# Fitting a minibinder to the helices of a secretion co-chaperone

How can a small protein cover a helical surface where leucines, valines and alanines lie among charged and aromatic side chains? It has to shield the nonpolar groups from water without leaving polar ones buried and unpaired. Here that surface belongs to an EscE/YscE/SsaE family type III secretion system needle protein co-chaperone from Spartinivicinus.

Target sequence: MQTELLLTDLEVQLTGPHGEDLAHQLLAKLGEEQQQVKAKIAMGLDPQAFHYQQHYLEALQAAEKVIAKVRNASQPDLNEVINGF

Starting minibinder, 92 residues: DKKKKAQIAKAIESAVKVLLQFFLDFLNGNFDGGLDKKENKEYKEFLKAIEKVLKQAEKKAKKAKSKAALDLIKELLEAVKKFKKFLKSKDD

Here is the predicted structure of the unmutated complex.
């Protein structure tokens, strides 16, 4: 009962109207920022500016992977994660 | 047993919610003028707190030998590490 309620709350947050809206909003912002960063890198940067933009791009890409993983984990895989503790 | 598993699951869910909100707040921030040193420090401390929670969950997932839990936690930790590296690069 308690485990099922916790999983339901997570599923509502991640796969329901709020979770899907949040994921879509984050993915859109991440896409815009990634495009701008890639354009700056393609135009050429001094070493310090390139270092900054490269780390920023890697962070944005990691956030995108997290969002994708979390959306999938709201499925049976998330239940396995929670129950597997 | 069940109470411990529910607490771990709640902690993971809370860390995920907080990290997703952090991504949204961070992306909505003004980065053209850069983060000042106070803001940078606050984000670093916030990420350290999330990392601590995730590392505790990782230890418990290893004891439970849960491959799926470890895969999720490792992905979350990788994102935290990338953001920490980015915030550190602004100090340079």
């Amino acid at each position: 009962m308690q485990t099922e309620l916790l999983l339901t709350d997570l599923e509502v947050q991640l796969t329901g109207p709020h979770g899907e809206d949040l994921a879509h909003q984050l993915l859109a912002k991440l896409g815009e920022e990634q495009q701008q960063v890639k354009a700056k890198i393609a135009m050429g940067l001094d070493p310090q500016a390139f270092h900054y933009q490269q780390h920023y791009l890697e962070a944005l890409q990691a956030a995108e992977k997290v969002i994708a993983k979390v959306r999938n984990a709201s499925q049976p895989d998330l239940n396995e994660v929670i129950n597997g503790f | 047993d069940k109470k411990k598993k529910a607490q771990i699951a709640k902690a993971i869910e809370s860390a995920v919610k907080v990290l997703l909100q952090f991504f949204l707040d961070f992306l909505n921030g003004n980065f053209d003028g850069g983060l000042d040193k106070k803001e940078n420090k606050e984000y670093k401390e916030f990420l350290k707190a999330i990392e601590k929670v995730l590392k505790q969950a990782e230890k418990k997932a290893k004891k439970a030998k849960s491959k799926a839990a470890l895969d999720l936690i490792k992905e979350l930790l990788e994102a935290v590490k990338k953001f920490k590296k980015f915030l550190k690069s602004k100090d340079d």

All structures and binding effects described here are inferred by computation, not observed in experiments. Each design is made from, and compared with, the current lead, meaning the best design so far. Replaced residues always belong to the binder, and the residues they touch to the target.

## The binder's helices and the target's nonpolar face

What follows from Ile8→Pro, Ile12→Tyr, Ala57→Trp and Leu72→Asn? Of the original residues, only Leu72, in helix 3, steadily touches the target, at Lys69.

The design ranks far lower and is set aside. It cannot be placed reliably on the target. Proline may break helix 1, and asparagine gives up nonpolar surface, but their effects cannot be separated from the others.

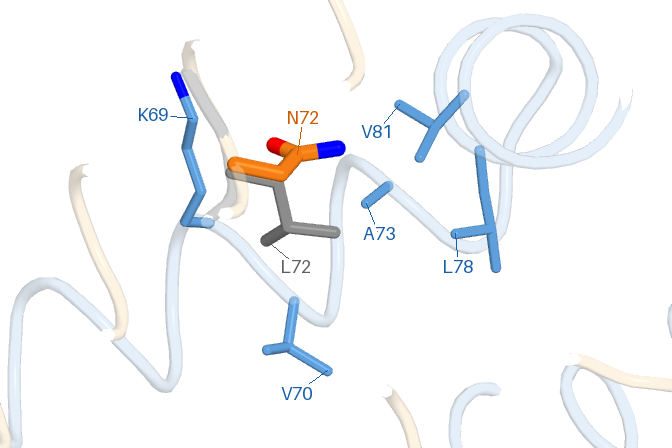
Leu72→Asn laid onto the earlier pose near target Lys69, Val70 and Ala73, with the old side chain gray, the new one orange and target residues blue. Throughout, dashed lines are the polar contacts of just the one model drawn; only those that persist from model to model count as bonds in the text.

Binder Leu20, in helix 1, only grazes target Leu14, Leu22, Leu26 and Ile67. What does Leu20→Tyr do?

Computed binding goes up, and this becomes the current lead. Tyrosine rests against those residues and Val70, probably filling a hollow that leucine leaves partly empty. Elsewhere, binder Asp32 gains a salt bridge to target Lys40.

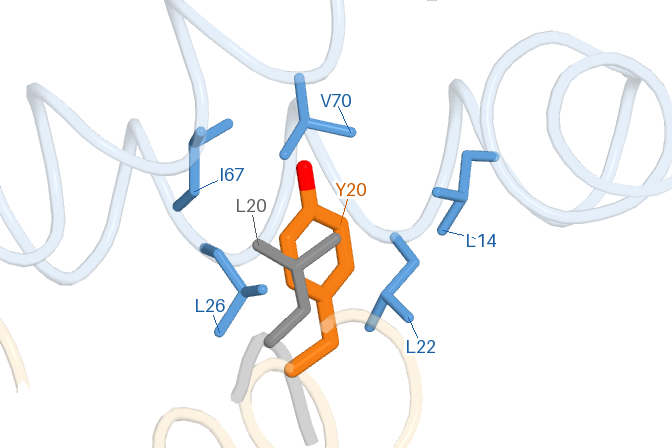
Leu20→Tyr among target Leu14, Leu22, Leu26, Ile67 and Val70.

A turn along the helix, binder Phe23 lies against target Ala63 and Val66. How does Phe23→His fare?

It is a far poorer predicted binder, with no dependable bound structure, and is dropped. Histidine is smaller and more polar, and this nonpolar patch probably offers its ring nitrogens no partners.

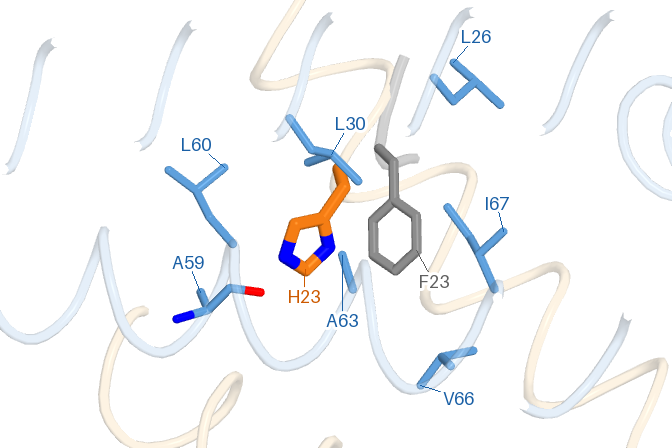
Phe23→His near target Leu26, Ala63, Val66 and Ile67.

What about Leu24→Phe next door, where leucine touches target Leu26?

The ranking is about the same, so leucine stays. The ring reaches Leu22 and Gln25 as well as Leu26, while binder Asp32 loses its salt bridge. Wider contact alone seems no guarantee of a gain.

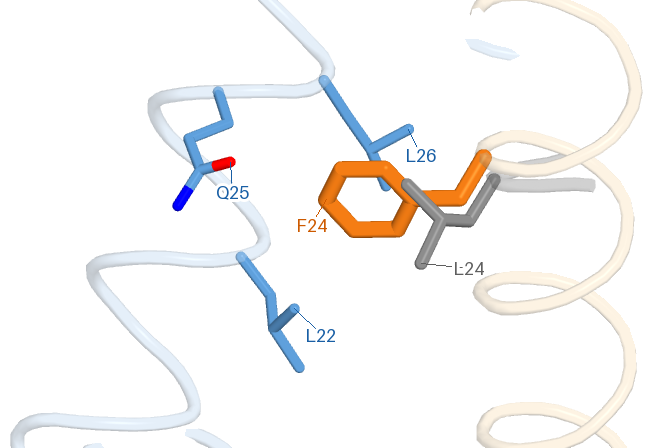
Leu24→Phe beside target Leu22, Gln25 and Leu26.

## The loop and the helices beside it

Binder Asp32, in the loop after helix 1, pairs with target Lys40 but sits near Glu33. In helix 3, Leu76 touches target Val66 and Ser89 touches His55. What comes of Asp32→Val, Leu76→Met and Ser89→Val?

The modelled interface improves, and all three are carried forward. Val32 meets target Tyr56, Met76 keeps Val66, and Val89 spans His51, Tyr52 and His55. Target Leu14 trades binder Tyr20 for Glu13, and binder Leu72 gains Val70. Relief of charge repulsion and added nonpolar contact are both plausible causes.

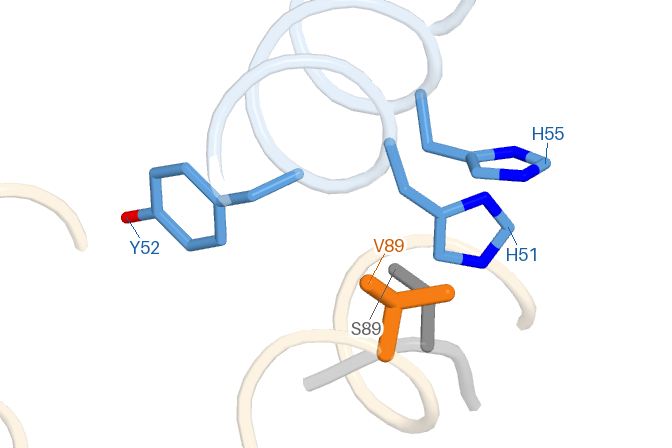
Ser89→Val with target His51, Tyr52 and His55.

How does the current lead respond to Ser66→Gly, Glu75→Lys and Ala79→Leu? Loop residue Ser66 brushes target Ile82; in helix 3, Glu75 lies along Lys65, Val66 and Lys69, and Ala79 faces Ala62.

Computed binding goes down sharply, and the current lead stands. No trustworthy pose emerges. The new lysine may repel the target's lysines, and leucine may be too large where two alanines meet.

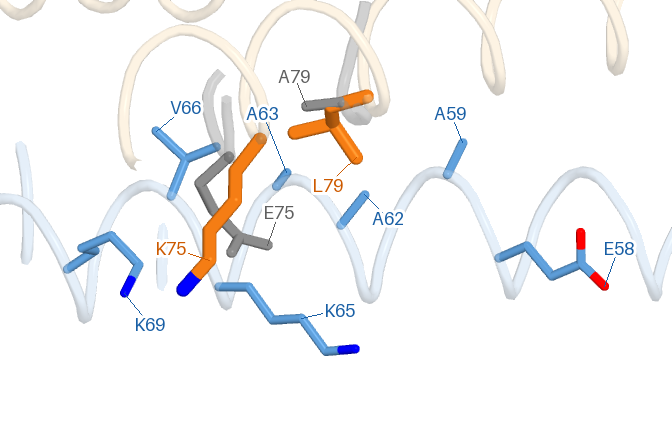
Glu75→Lys and Ala79→Leu laid onto the earlier pose near target Ala62, Lys65, Val66 and Lys69.

What happens with Lys10→Glu, Leu27→Phe, Ser66→Met and Leu72→Ile? In helix 1, Lys10 has no steady partner, while Leu27 touches target Lys29, Leu30 and Glu33. Ser66 grazes Ile82, and Leu72 meets Lys69 and Val70.

This design ranks far lower and is discarded. The binder shifts: Phe27 exchanges target Glu33 for Leu60, Ile72 loses Val70, and Glu10 and Met66 make no lasting contact. The new shapes at 27 and 72 may fit poorly despite being hydrophobic.

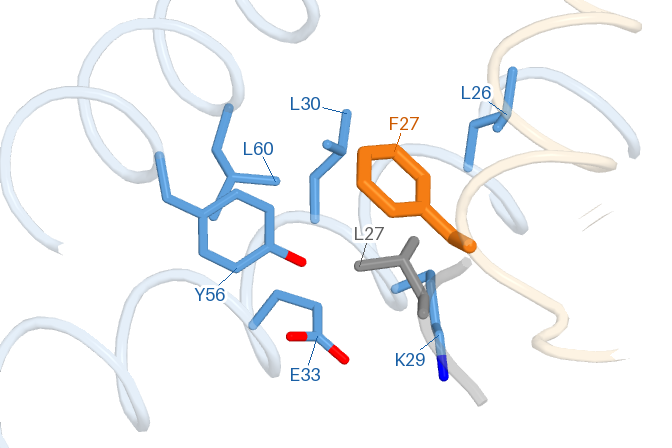
Leu27→Phe near target Lys29, Leu30, Glu33 and Leu60.

Binder Phe23 now touches target Leu26, Ala63 and Val66. In helix 3, Lys82 pairs with Glu58 and lies on Ala59 and Ala62, while Phe83 covers Ala59 and Ala63. Binder Ile12 has no steady contact. What do Ile12→Asp, Phe23→Trp, Lys82→Leu and Phe83→Leu do?

They are predicted to diminish binding greatly, and none is kept. The complex is too uncertain to read. Resizing the side chains over the target's alanines and removing a salt bridge are likely costs, and aspartate may unsettle the binder's fold.

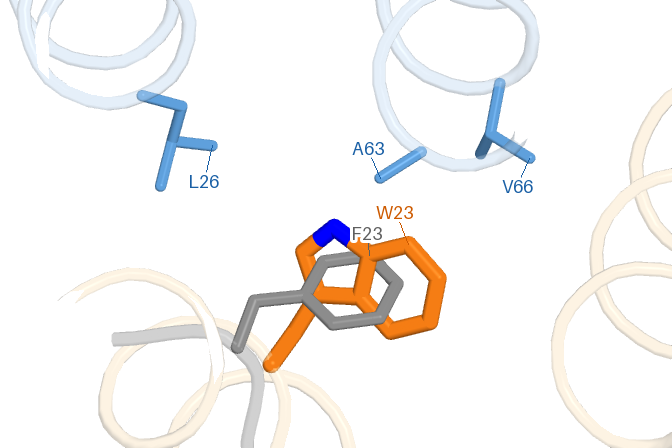
Phe23→Trp with target Leu26, Ala63 and Val66.

What is the effect of Glu13→Asp, Phe23→Glu and Glu75→Asp? Glu13, in helix 1, touches target Leu10 and Leu14, Phe23 covers the Ala63 patch, and Glu75 lies along Lys65, Val66 and Lys69.

The modelled interface deteriorates severely, so the current lead remains. In a shifted pose, Asp13 loses contact, Glu23 meets target Ala63 and Ile67, and Asp75 forms salt bridges with Lys65 and Lys69. The cost of burying a charge at 23 plausibly outweighs those pairings.

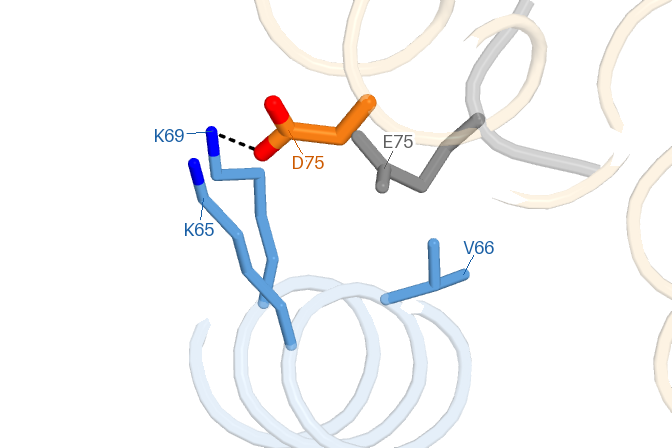
Glu75→Asp facing target Lys65, Val66 and Lys69.

## The target's tyrosines and the central patch

Binder Asn28 hydrogen-bonds to target Lys29 and Lys90 touches Tyr52, while loop residues Phe31 and Asp92 lack steady partners. Where do Asn28→Asp, Phe31→Tyr, Lys90→Ala and Asp92→Gln leave the design?

It ranks higher and becomes the current lead. Asp28 forms a salt bridge with target Lys29, and Tyr31 lies against Tyr56 with a backbone hydrogen bond to Tyr52. Ala90 keeps Tyr52, Gln92 skims Gln48, and binder Val32 gains Gln36. The charge pair and a better-seated loop may both help, though neither is tested alone.

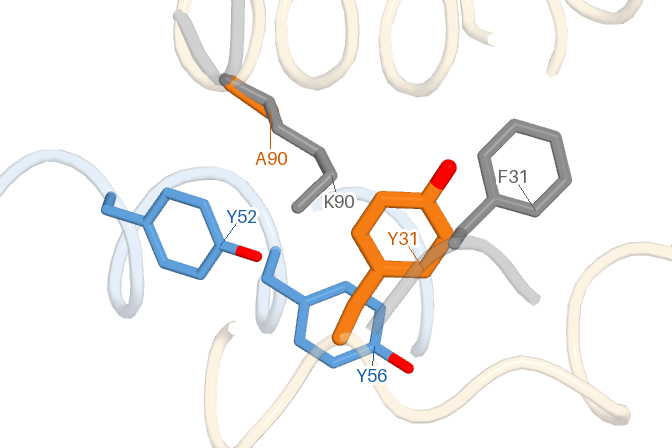
Phe31→Tyr and Lys90→Ala near target Tyr52 and Tyr56, with the old binder laid onto the new pose.

What results from Ala6→Val, Phe23→Tyr, Leu27→Arg and Ala79→Phe? Ala6 has no steady contact; Phe23 touches target Leu26, Ala63 and Ile67; Leu27 meets Lys29, Leu30 and Glu33; and Ala79 faces Ala62.

The result is a much poorer predicted binder and is not kept. No reliable placement is found. A hydroxyl at 23, a charge at 27 or a bulky ring at 79 could each disrupt close nonpolar packing.

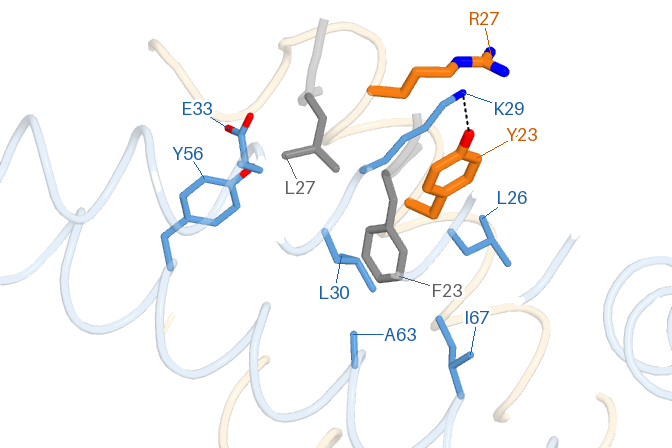
Phe23→Tyr and Leu27→Arg near target Leu26, Lys29, Leu30, Glu33, Ala63 and Ile67.

Binder Tyr20 sits among target Leu22, Leu26, Ile67 and Val70, and Glu75 along Lys65, Val66 and Lys69. Phe83 covers Ala59 and Ala63, and Gln92 skims Gln48. How do Tyr20→Lys, Glu75→Trp, Phe83→Tyr and Gln92→Thr compare?

Computed binding goes down, leaving the current lead in place. As the pose moves, Lys20 retains only target Leu26 and Ile67, Trp75 loses Val66, Tyr83 keeps the alanines and Thr92 loses contact. Poorer filling of the hollow around position 20 is one likely contributor.

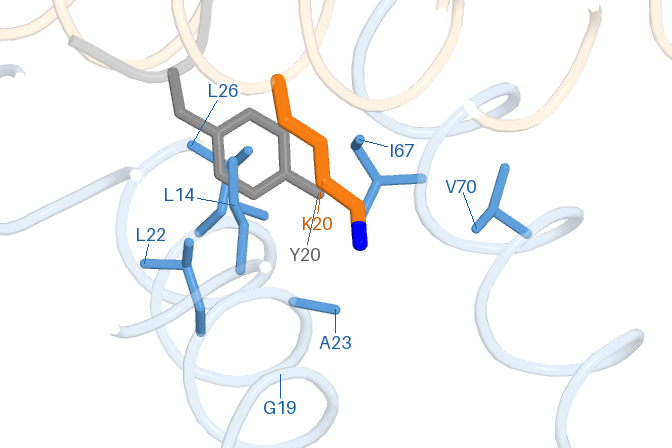
Tyr20→Lys among target Leu14, Leu22, Leu26, Ile67 and Val70.

## The rim of the interface

What changes with Lys10→Tyr, Glu13→Thr, Lys17→Leu and Tyr31→His? Lys10 has no steady partner, Glu13 grazes target Leu10, Gln13 and Leu14, Lys17 touches Leu14, and Tyr31 engages Tyr52 and Tyr56.

Computed binding holds about level, and the replacements are not adopted. Tyr10 reaches target Thr8, Thr13 and Leu17 both meet Leu10 and Leu14, and His31 keeps tyrosine's contacts while adding a backbone hydrogen bond to Glu33. Binder Val89 loses Tyr52. The contacts do not clearly explain the lack of gain.

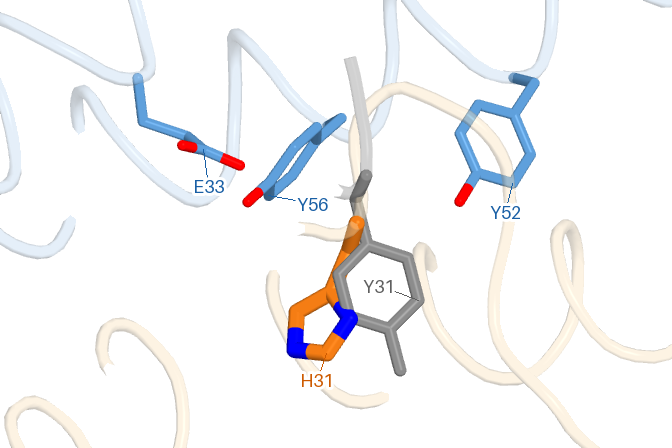
Tyr31→His with target Glu33, Tyr52 and Tyr56.

Binder Phe26 touches target Tyr56, Leu72 meets Lys69 and Val70, Lys82 pairs with Glu58, and Lys85 lies on His55. What follows from Phe26→Met, Leu72→Arg, Lys82→Gly and Lys85→Met?

The design ranks far lower and is dropped. Its bound arrangement is uncertain. Glycine removes the salt bridge and may loosen helix 3, while arginine brings positive charge toward target Lys69.

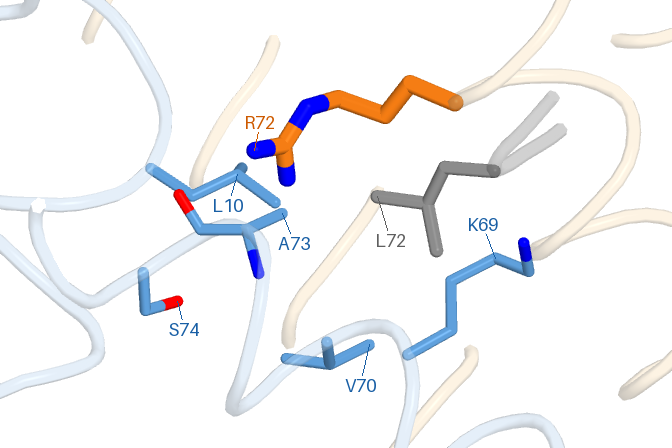
Leu72→Arg laid onto the earlier pose near target Lys69, Val70 and Ala73.

And if Phe26→Met comes with Tyr31→Leu and Ala90→Met? Both original rings touch target Tyr56, and binder Tyr31 and Ala90 contact Tyr52.

This combination is predicted to diminish binding and is not kept. The binder shifts, Met26 loses steady contact and Leu31 only brushes target Tyr52, which Met90 still touches. Target Tyr56 seems to favor aromatic neighbors, though neither ring's part is isolated.

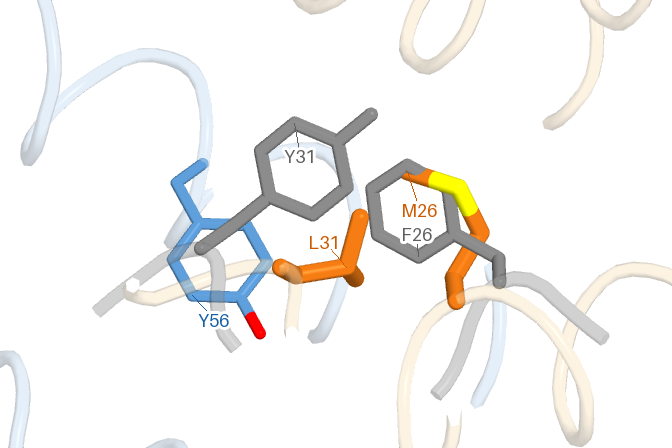
Tyr31→Leu and Phe26→Met beside target Tyr56, with the old binder laid onto the new pose.

Early in helix 1, binder Lys3, Lys5 and Ala6 make no steady contact, and Glu13 grazes target Leu10, Gln13 and Leu14. What do Lys3→Ala, Lys5→Ser, Ala6→Ile and Glu13→Arg do?

The ranking hardly moves, and the current lead stays. The first three still lack partners, and Arg13 skims target Gly84 in an altered pose. Binder Lys17 gains a salt bridge to Glu11, Ala9 reaches Val81 and Ala68 reaches Leu78. Such contacts near the target's chain ends may be worth little.

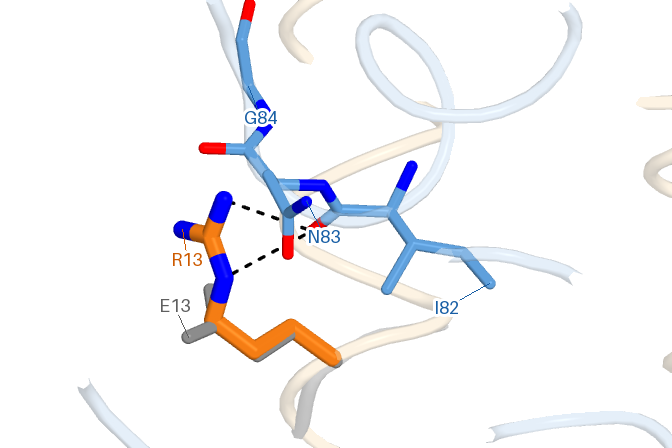
Glu13→Arg near target Ile82, Asn83 and Gly84, with the old binder laid onto the new pose.

How do Leu27→Tyr, Leu72→Ile and Val89→Ile fare? Leu27 touches target Lys29, Leu30 and Glu33; Leu72 meets Lys69 and Val70; and Val89 spans His51, Tyr52 and His55.

The modelled interface deteriorates greatly, and the design is set aside. Tyr27 loses target Leu30, Ile72 loses Val70 and Ile89 loses Tyr52. As in the earlier design pairing a ring at 27 with isoleucine at 72, mismatched shape is a likely cause, but no single replacement can be blamed.

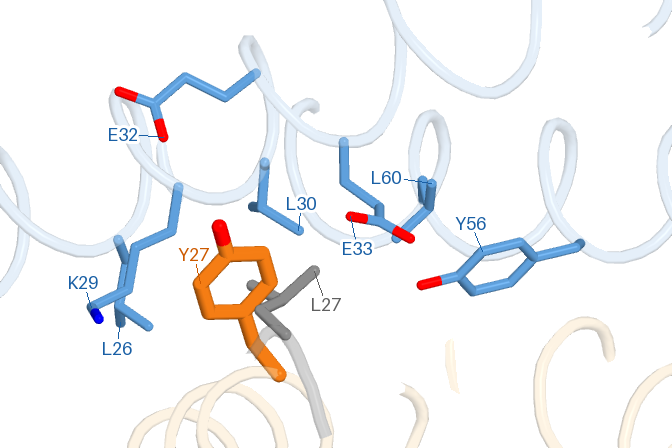
Leu27→Tyr near target Leu26, Lys29, Leu30 and Glu33.

## The whole interface

The best design combines Leu20→Tyr, Asn28→Asp, Phe31→Tyr, Asp32→Val, Leu76→Met, Ser89→Val, Lys90→Ala and Asp92→Gln. It ranks far higher than the start, and its interface is predicted with confidence.

Its sequence: DKKKKAQIAKAIESAVKVLYQFFLDFLDGNYVGGLDKKENKEYKEFLKAIEKVLKQAEKKAKKAKSKAALDLIKEMLEAVKKFKKFLKVADQ

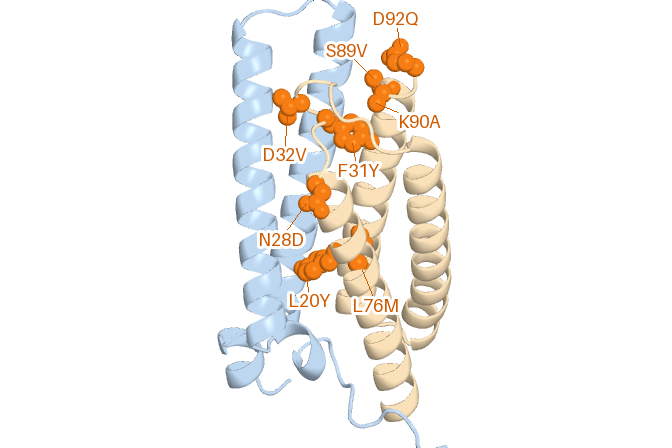
The final complex, with the target pale blue, the binder pale orange and side chains that differ from the start as orange spheres.

What does this target want from a binder? The predictions favor a hydrophobic ridge on helix 1, with tyrosine at 20 against target Leu22, Leu26, Ile67 and Val70, and phenylalanine at 23 over Ala63. Single replacements support both choices, whereas position 24 accepts leucine or phenylalanine about equally.

The remaining preferences come from grouped replacements and are less certain. They point to leucine at binder positions 27 and 72, aromatic rings at 26 and 31 beside target Tyr56, and valine at 32 and 89. Along helix 3, they favor methionine at 76 against target Val66, with a small residue at 79 and phenylalanine at 83 over the target's alanines. Complementary charges suit the edges: binder Asp28 with target Lys29, binder Lys82 with target Glu58, and binder Glu75 near target Lys65 and Lys69.

The predictions argue against polar side chains at 23, rings at 27, bulk at 79, positive charge facing the target's lysines, and proline or glycine within the helices. Extra contacts from the start of helix 1 bring no clear computed benefit.